# Nanobody replacements against a Parcubacteria EFTu-like domain

The target is a translation elongation factor EFTu-like domain-containing protein from an unclassified Parcubacteria group organism.

Target sequence, possibly a single domain of the protein: MNHQAEFEIQDVFYIEGRGVVVAGKLLSGELKPGMGTEINGKTSGVKSIEVFNRKADALRAGESAGILLSDVKKEDVSRGTILSF

Starting binder, a 123-residue nanobody (VHH): QVQLVESGGGLVQAGGSLRLSCTASGRAVRSLSIAWFRQAPGKERDRVSAIEPGSDRTWYHDSVKGRFTISRDNAKNTVYLQMNSLKPEDTAVYYCAAGDYSLSGFEAFYKYWGQGTQVTVSS

Predicted structure:
Amino acid sequence: MNHQAEFEIQDVFYIEGRGVVVAGKLLSGELKPGMGTEINGKTSGVKSIEVFNRKADALRAGESAGILLSDVKKEDVSRGTILSF
Amino acid sequence: QVQLVESGGGLVQAGGSLRLSCTASGRAVRSLSIAWFRQAPGKERDRVSAIEPGSDRTWYHDSVKGRFTISRDNAKNTVYLQMNSLKPEDTAVYYCAAGDYSLSGFEAFYKYWGQGTQVTVSS
Repeated sequence: MNHQAEFEIQDVFYIEGRGVVVAGKLLSGELKPGMGTEINGKTSGVKSIEVFNRKADALRAGESAGILLSDVKKEDVSRGTILSF
Repeated sequence: QVQLVESGGGLVQAGGSLRLSCTASGRAVRSLSIAWFRQAPGKERDRVSAIEPGSDRTWYHDSVKGRFTISRDNAKNTVYLQMNSLKPEDTAVYYCAAGDYSLSGFEAFYKYWGQGTQVTVSS
């Protein structure tokens, strides 16, 4: 089954007052705020794409970023997981 | 395991210049996301400038753009912050910080920190 984007988690952070960020690399597709993924049977959405010099409107294959996720706890995500959007 | 040692802080008159150095051990600076943060009395610590691992891409906070320059010397395993046209508002403790990822300026993204060096700009 093809998804619009696949993101490999390389690390997980929690930012007080903002939530969970997964750092990693987009392996395929294009990722934008508002896209959803399933984590432990629950839907989590992309709230923002955190990059070196700005918040990004999109992330493309081969690029790295932090992804601020909605409705997820730090313990629900782990390094090495591929999130499909 | 990474250790960071800052140097070059001091007292300088407004309009003057100062160069801060951050020498790393344990890992090559070219493999690290390195940033300078500063904390003025009574304020939160904020990212001032950053340099990406593996590239020459740099970032500057708007308040220092055009005045500060971050650079990397891989042979000396050192990152520099050249601070020109200094203002009293630049007075702060400056920290070198390093992490594995080139992300936004939240402190949580930076795993390794120096002890800080004081920069004081008199009017």

The site lies mostly on target strands. It offers hydrophobic side chains (F13, I15, V21, A23, A65) and charged ones (D11, R18, E50), along with a loop bearing F52 and N53. The starting binder meets the strands with CDR3, while CDR2 gathers around target F52.

Target residues are always marked as such, and all others belong to the binder. Numbering runs sequentially along each chain and follows no antibody scheme. All structures and binding outcomes here are computed, and none has been measured.

## S102T and S104G

In CDR3, S102 rests against target F52, and S104 hydrogen-bonds to target E50. Put simply, replacing both is predicted to make the binder stick less tightly than the starting design.

T102 and G104 each make a backbone hydrogen bond with target F52, and L103 reaches target F13, but the bond to target E50 disappears. That loss, or the flexibility of glycine, may outweigh the gains.

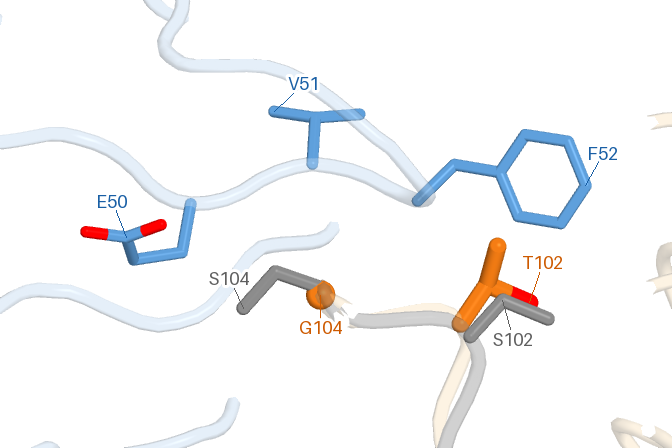
S102T and S104G near target E50, V51 and F52, with old side chains in gray, new ones in orange and target residues in blue. Only one of the repeated predictions is pictured each time, with dashes for its possible hydrogen bonds; only those that persist from model to model count as bonds in the text.

## L103F and A108G

L103 lies against target A65, while A108, also in CDR3, only grazes target F13, Y14 and I15. The modeled complex suggests that these replacements leave binding about the same, and they are not kept.

F103 spreads over target A23, E50, A65 and G66, and its backbone bonds to target N53. F106 trades target R18 for target F13, and F109 loses target V21, so gains and losses may cancel.

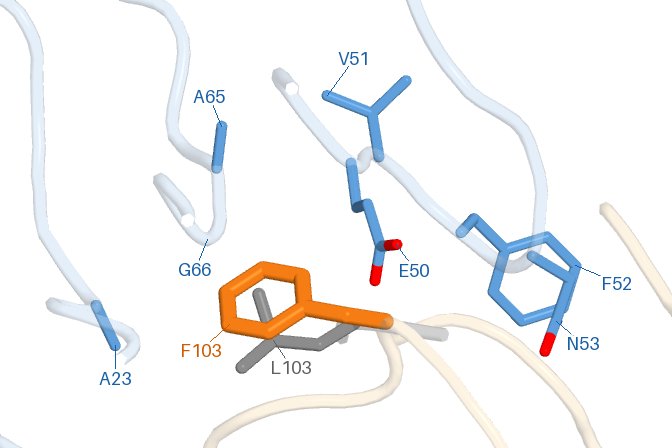
L103F among target A23, E50, N53, A65 and G66.

## R30S, E52N and P53A

E52 in CDR2 contacts target F52, whereas R30 in CDR1 and P53 in CDR2 have no lasting contact. Together the replacements render the binder far less potent in predicted binding.

The mutant has no reliable placement on the target. Losing the proline might loosen CDR2, but the three effects cannot be separated.

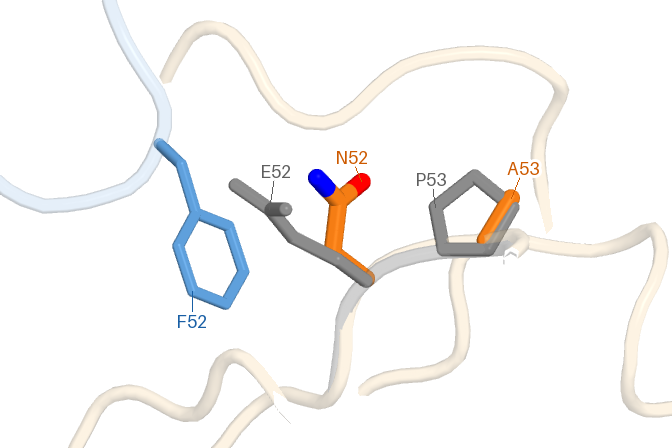
E52N and P53A beside target F52, with the mutant laid onto the earlier design's pose.

## T58Q, S102R and L103G

T58 in CDR2 brushes target F52, S102 sits against that same ring, and L103 covers target A65. It seems from the prediction that this combination is strongly unfavorable to binding.

No convincing complex emerges. Arginine may crowd position 102, while glycine removes a hydrophobic side chain and could make CDR3 floppier.

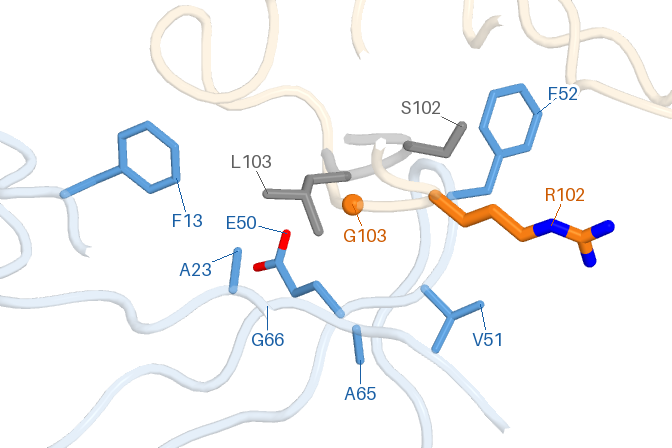
L103G and S102R near target F13, E50, F52 and A65.

## Y101R

Y101 in CDR3 lies across target Q10, D11, F13 and A23 and hydrogen-bonds to the backbone of target Q10. Put simply, arginine here is expected to make the binder stick far less tightly.

Its contacts cannot be assigned with confidence. Although target D11 offers an opposite charge, a flexible, charged chain is probably a poor substitute for a flat ring.

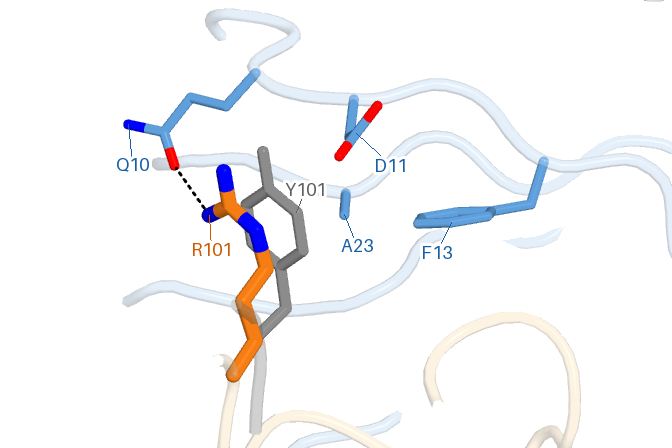
Y101R with target Q10, D11, F13 and A23.

## R57K and L103I

R57 in CDR2 skims target F52, and L103 contacts target A65. Modeling suggests that this pair greatly loosens binding.

The binding geometry is uncertain, so contacts do not explain why such conservative replacements cost so much. Isoleucine branches close to the backbone and might distort CDR3, though R57K could also contribute.

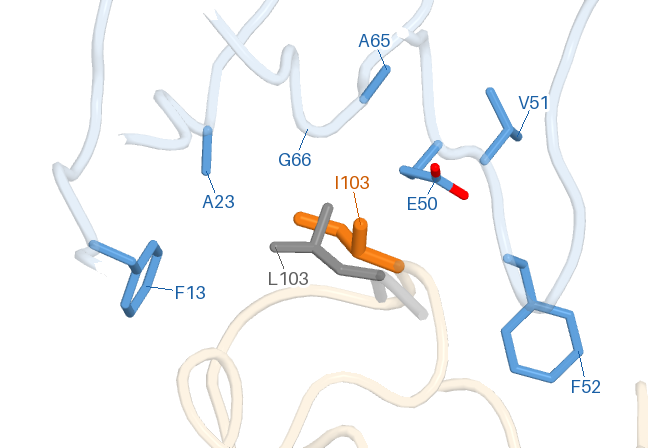
L103I near target A23, E50, A65 and G66.

## T58R, S102Q and F109L

T58 is at the fringe of target F52 and S102 presses against it, while F109 in CDR3 covers target F13, I15 and V21. These replacements render the binder much less potent in computed binding.

The mutant finds no well-defined position. Leucine may cover the hydrophobic patch less fully than a ring does, and the other two side chains add bulk near target F52.

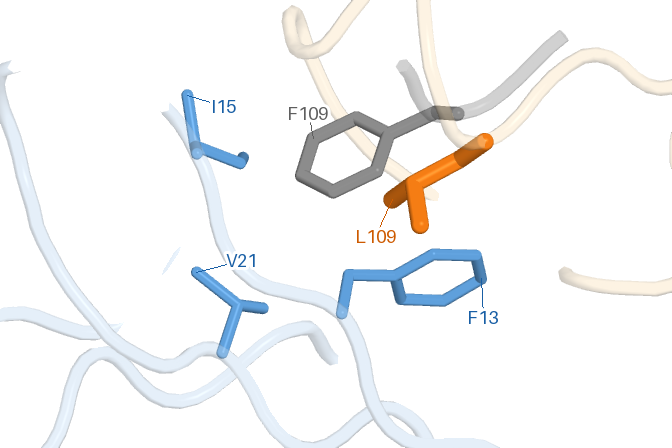
F109L beside target F13, I15 and V21.

## S104D

The S104 hydroxyl hydrogen-bonds to target E50. It seems that aspartate here is highly unfavorable to predicted binding.

There is no dependable structure to inspect, but the likely cause is repulsion: a hydrogen-bond donor gives way to a negative charge beside the target's own carboxylate.

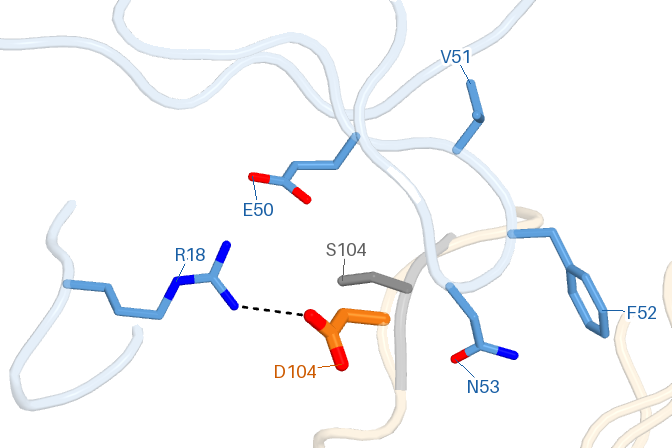
S104D near target R18, E50 and N53.

## Y101V

Y101 spans target Q10, D11, F13 and A23. Put simply, valine is predicted to make the binder stick much less tightly, and the starting design remains the best design so far.

The bound arrangement is unresolved. Valine is hydrophobic but probably too short to span this surface, which suggests that size and shape matter here too.

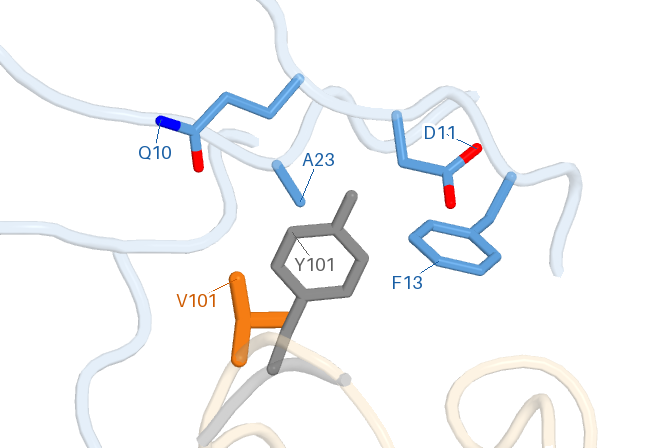
Y101V with target Q10, D11, F13 and A23.

## T58Y and F109Y

T58 hardly reaches target F52, and F109 sits on target F13, I15 and V21. The modeled complex suggests that the two tyrosines tighten binding, and this mutant becomes the best design so far.

Y109 keeps the hydrophobic contacts and adds a hydrogen bond to target E50, which also gains a backbone hydrogen bond from S104. Y58 stays peripheral. The contacts point toward position 109, although neither replacement is tested alone.

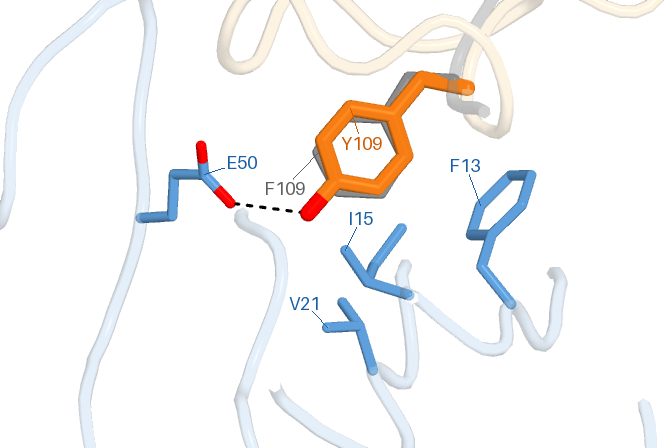
F109Y with target F13, I15, V21 and E50.

## Y101F

Y101 hydrogen-bonds to target Q10 and lays its ring along the neighboring strand surface. Removing its hydroxyl renders the binder more potent in predicted binding, so F101 is carried forward with Y58 and Y109.

F101 loses the hydrogen bond but still contacts target Q10, D11, F13 and A23. The ring appears to be what counts, and the hydroxyl's bond may not repay the cost of taking it out of water.

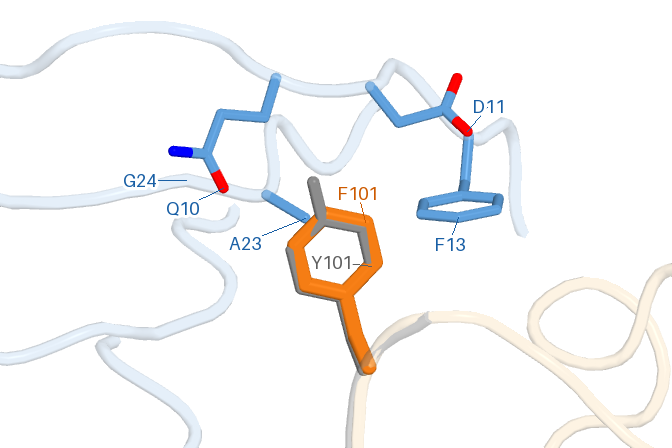
Y101F with target Q10, D11, F13, A23 and G24.

## R57Y, Y58L and W59Y

In CDR2, R57 now leans on target F52 near the like charge of target R54. Y58 grazes target F52, and W59 contacts target F52 and N53. It seems that these replacements, placed in the best design so far, are unfavorable to modeled binding, and they are dropped.

Y57 keeps its contact without the charge repulsion, and L58 stays marginal, but Y59 touches only target N53. Losing tryptophan's broad ring against target F52 is a plausible cause.

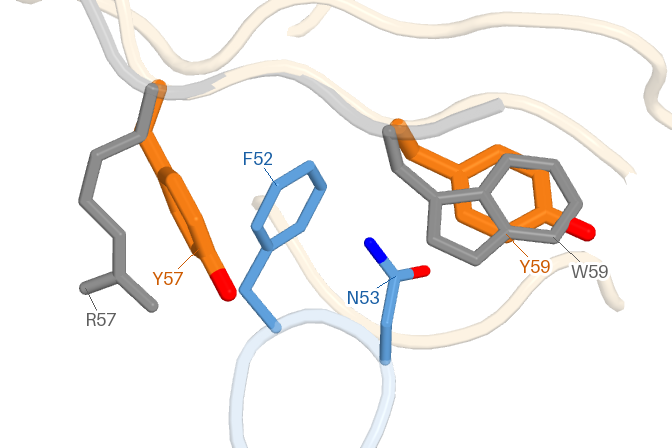
W59Y and R57Y beside target F52 and N53.

## S102A, F106Y and K111R

In CDR3, S102 touches target F52, F106 lies on target I15 and R18, and K111 forms a salt bridge with target D11. Put simply, the three replacements are predicted to make the binder stick more tightly, and all join the best design so far.

A102 adds a backbone hydrogen bond with target F52, and Y106 keeps the earlier ring's contacts. R111 retains the salt bridge, bonds to the backbone of target V12 and rests on target F13, though it stays near the positive target R79. Arginine's reach and extra donors may help, but the credit cannot be divided.

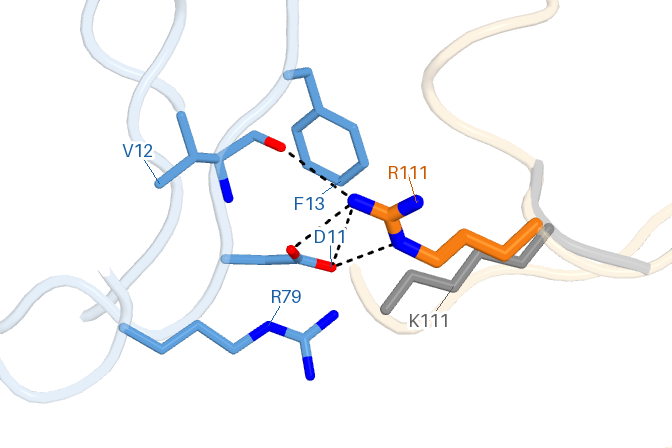
K111R with target D11, V12, F13 and R79.

## S104R and Y109D

S104 and Y109 both hydrogen-bond to target E50, and Y109 also covers target F13, I15 and V21. Modeling suggests that replacing them, versus the best design so far, loosens binding sharply.

No trustworthy complex results. Aspartate would put a negative charge by a hydrophobic patch and target E50, while arginine may be too large for position 104.

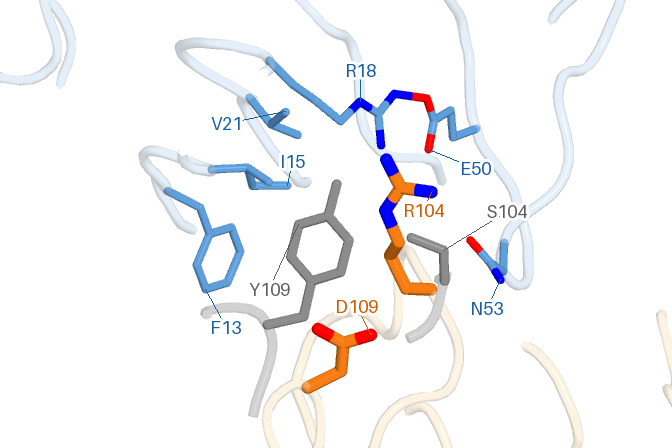
S104R and Y109D near target F13, I15, R18, V21 and E50.

## Y106T

Y106 rests on target I15 and R18. Threonine renders the binder less potent in computed binding and is not kept.

T106 still touches target I15 but no longer reaches target R18. An aromatic ring probably helps by being long enough to lie along both.

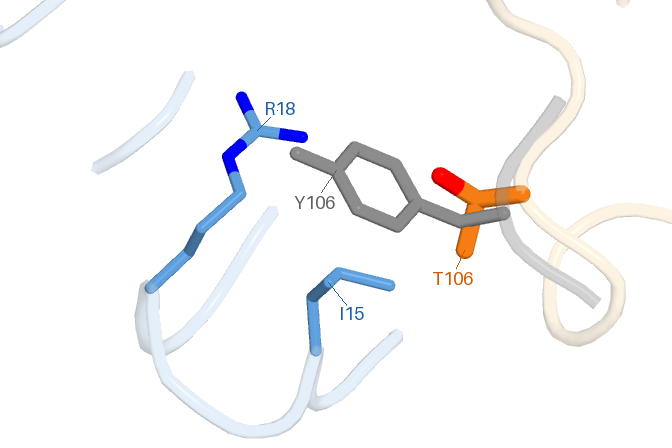
Y106T beside target I15 and R18.

## S104R and R111T

S104 bonds to target E50 through both side chain and backbone, and R111 engages target D11, V12 and F13. It seems that this pair is very unfavorable to predicted binding.

R104 touches target E50 and N53 without those hydrogen bonds and approaches the like charge of target R18. T111 makes no lasting contact, and L103 loses its contact with target E50. The mutant probably suffers from giving up polar anchors at both acidic residues.

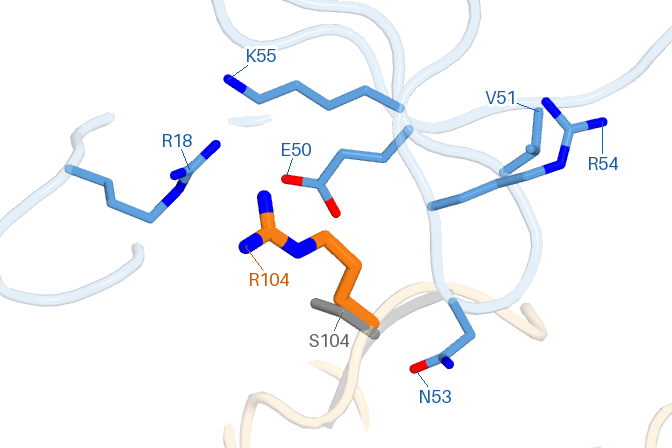
S104R near target R18, E50 and N53.

## E52N, F101L and A108V

E52 contacts target F52, F101 spans target Q10, D11, F13 and A23, and A108 skims target F13, Y14 and I15. Put simply, these replacements are expected to make the binder stick far less tightly.

N52 keeps its contact and V108 meets target F13, but L101 touches only target A23 and F52. A102 lets go of target F52, and S104 loses its backbone bond to target E50. Losing the ring may shift CDR3, although the other replacements could share the blame.

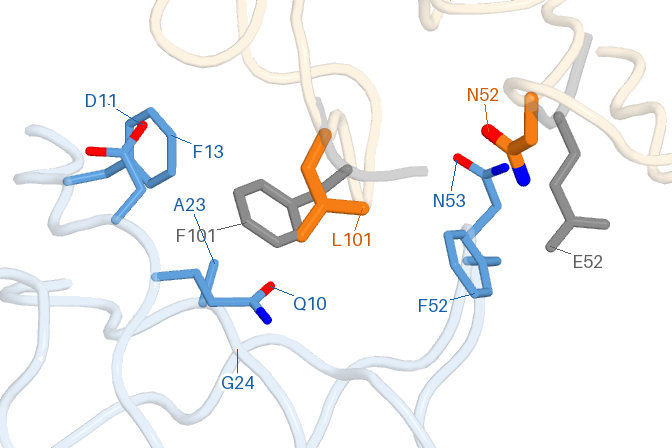
F101L and E52N with target Q10, D11, F13, A23 and F52.

## Y106D and Y109H

Y106 covers target I15 and R18, and Y109 links target F13, I15 and V21 with target E50. The modeled complex suggests that this pair greatly loosens binding.

D106 touches only target I15, forming no salt bridge with target R18, and H109 keeps only target F13 and I15. L103 takes over from F101 on target F13, R57 leaves target F52, and framework R47 loses its bond to target N53. The smaller, more polar side chains appear to unsettle the wider interface.

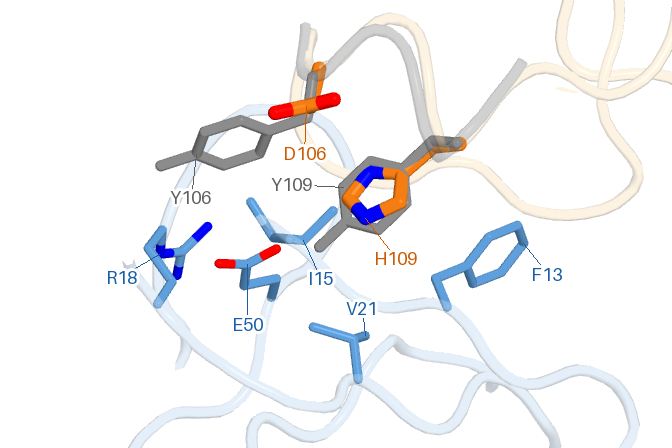
Y109H and Y106D with target F13, I15, R18, V21 and E50.

## Y109I

Y109 lies over target F13, I15 and V21 and hydrogen-bonds to target E50. Isoleucine renders the binder far less potent in predicted binding.

I109 reaches only target F13. L103 loses its hold on target E50 and N53, and S104 its backbone bond to target E50. Hydrophobicity alone seems insufficient, as the ring probably both covers the patch and braces the neighboring loop.

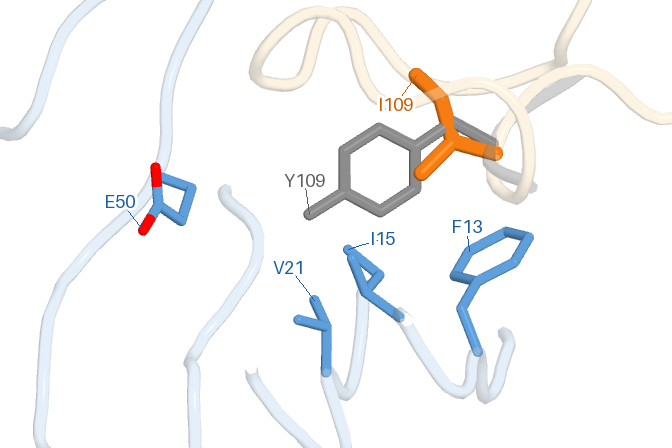
Y109I with target F13, I15, V21 and E50.

## The resulting design

The best design overall carries T58Y, Y101F, S102A, F106Y, F109Y and K111R. It is predicted to bind far better than the starting design, and its interface is modeled with confidence.

Final sequence: QVQLVESGGGLVQAGGSLRLSCTASGRAVRSLSIAWFRQAPGKERDRVSAIEPGSDRYWYHDSVKGRFTISRDNAKNTVYLQMNSLKPEDTAVYYCAAGDFALSGYEAYYRYWGQGTQVTVSS

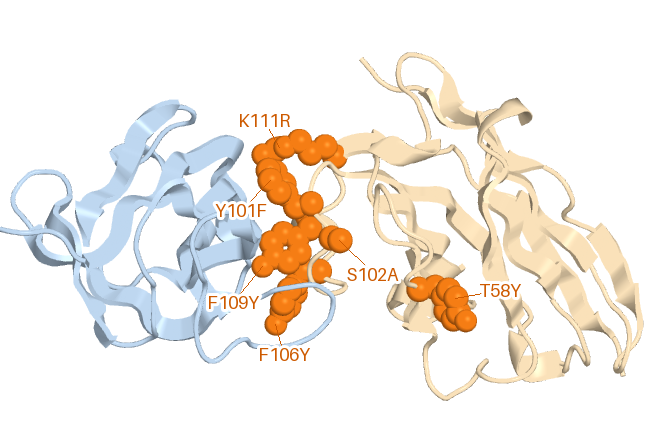
The whole final complex, with the target in pale blue, the binder in pale orange and side chains that differ from the start as orange spheres.

## What this target wants from a binder

The predictions favor a CDR3 that lays aromatic rings on the target's strands. Phenylalanine suits position 101, over target F13 and A23. Tyrosine suits position 109, where it covers target F13, I15 and V21 and bonds to target E50. A ring at 106 spans target I15 and R18.

Around these rings, the favored designs have a small residue at 102 beside target F52, leucine at 103 (phenylalanine appears tolerated), serine at 104 to bond with target E50, and a positive side chain at 111 for target D11. In CDR2 they keep W59 against target F52 and N53. The evidence for positions 59, 102, 103 and 111 comes only from combined replacements.

The predictions most clearly disfavor losing the ring at 101 or 109 and placing an acid at 104, with a smaller penalty for threonine at 106. Mutants with long side chains at 102 or 104, or with glycine or isoleucine at 103, also fare poorly, though always alongside other replacements.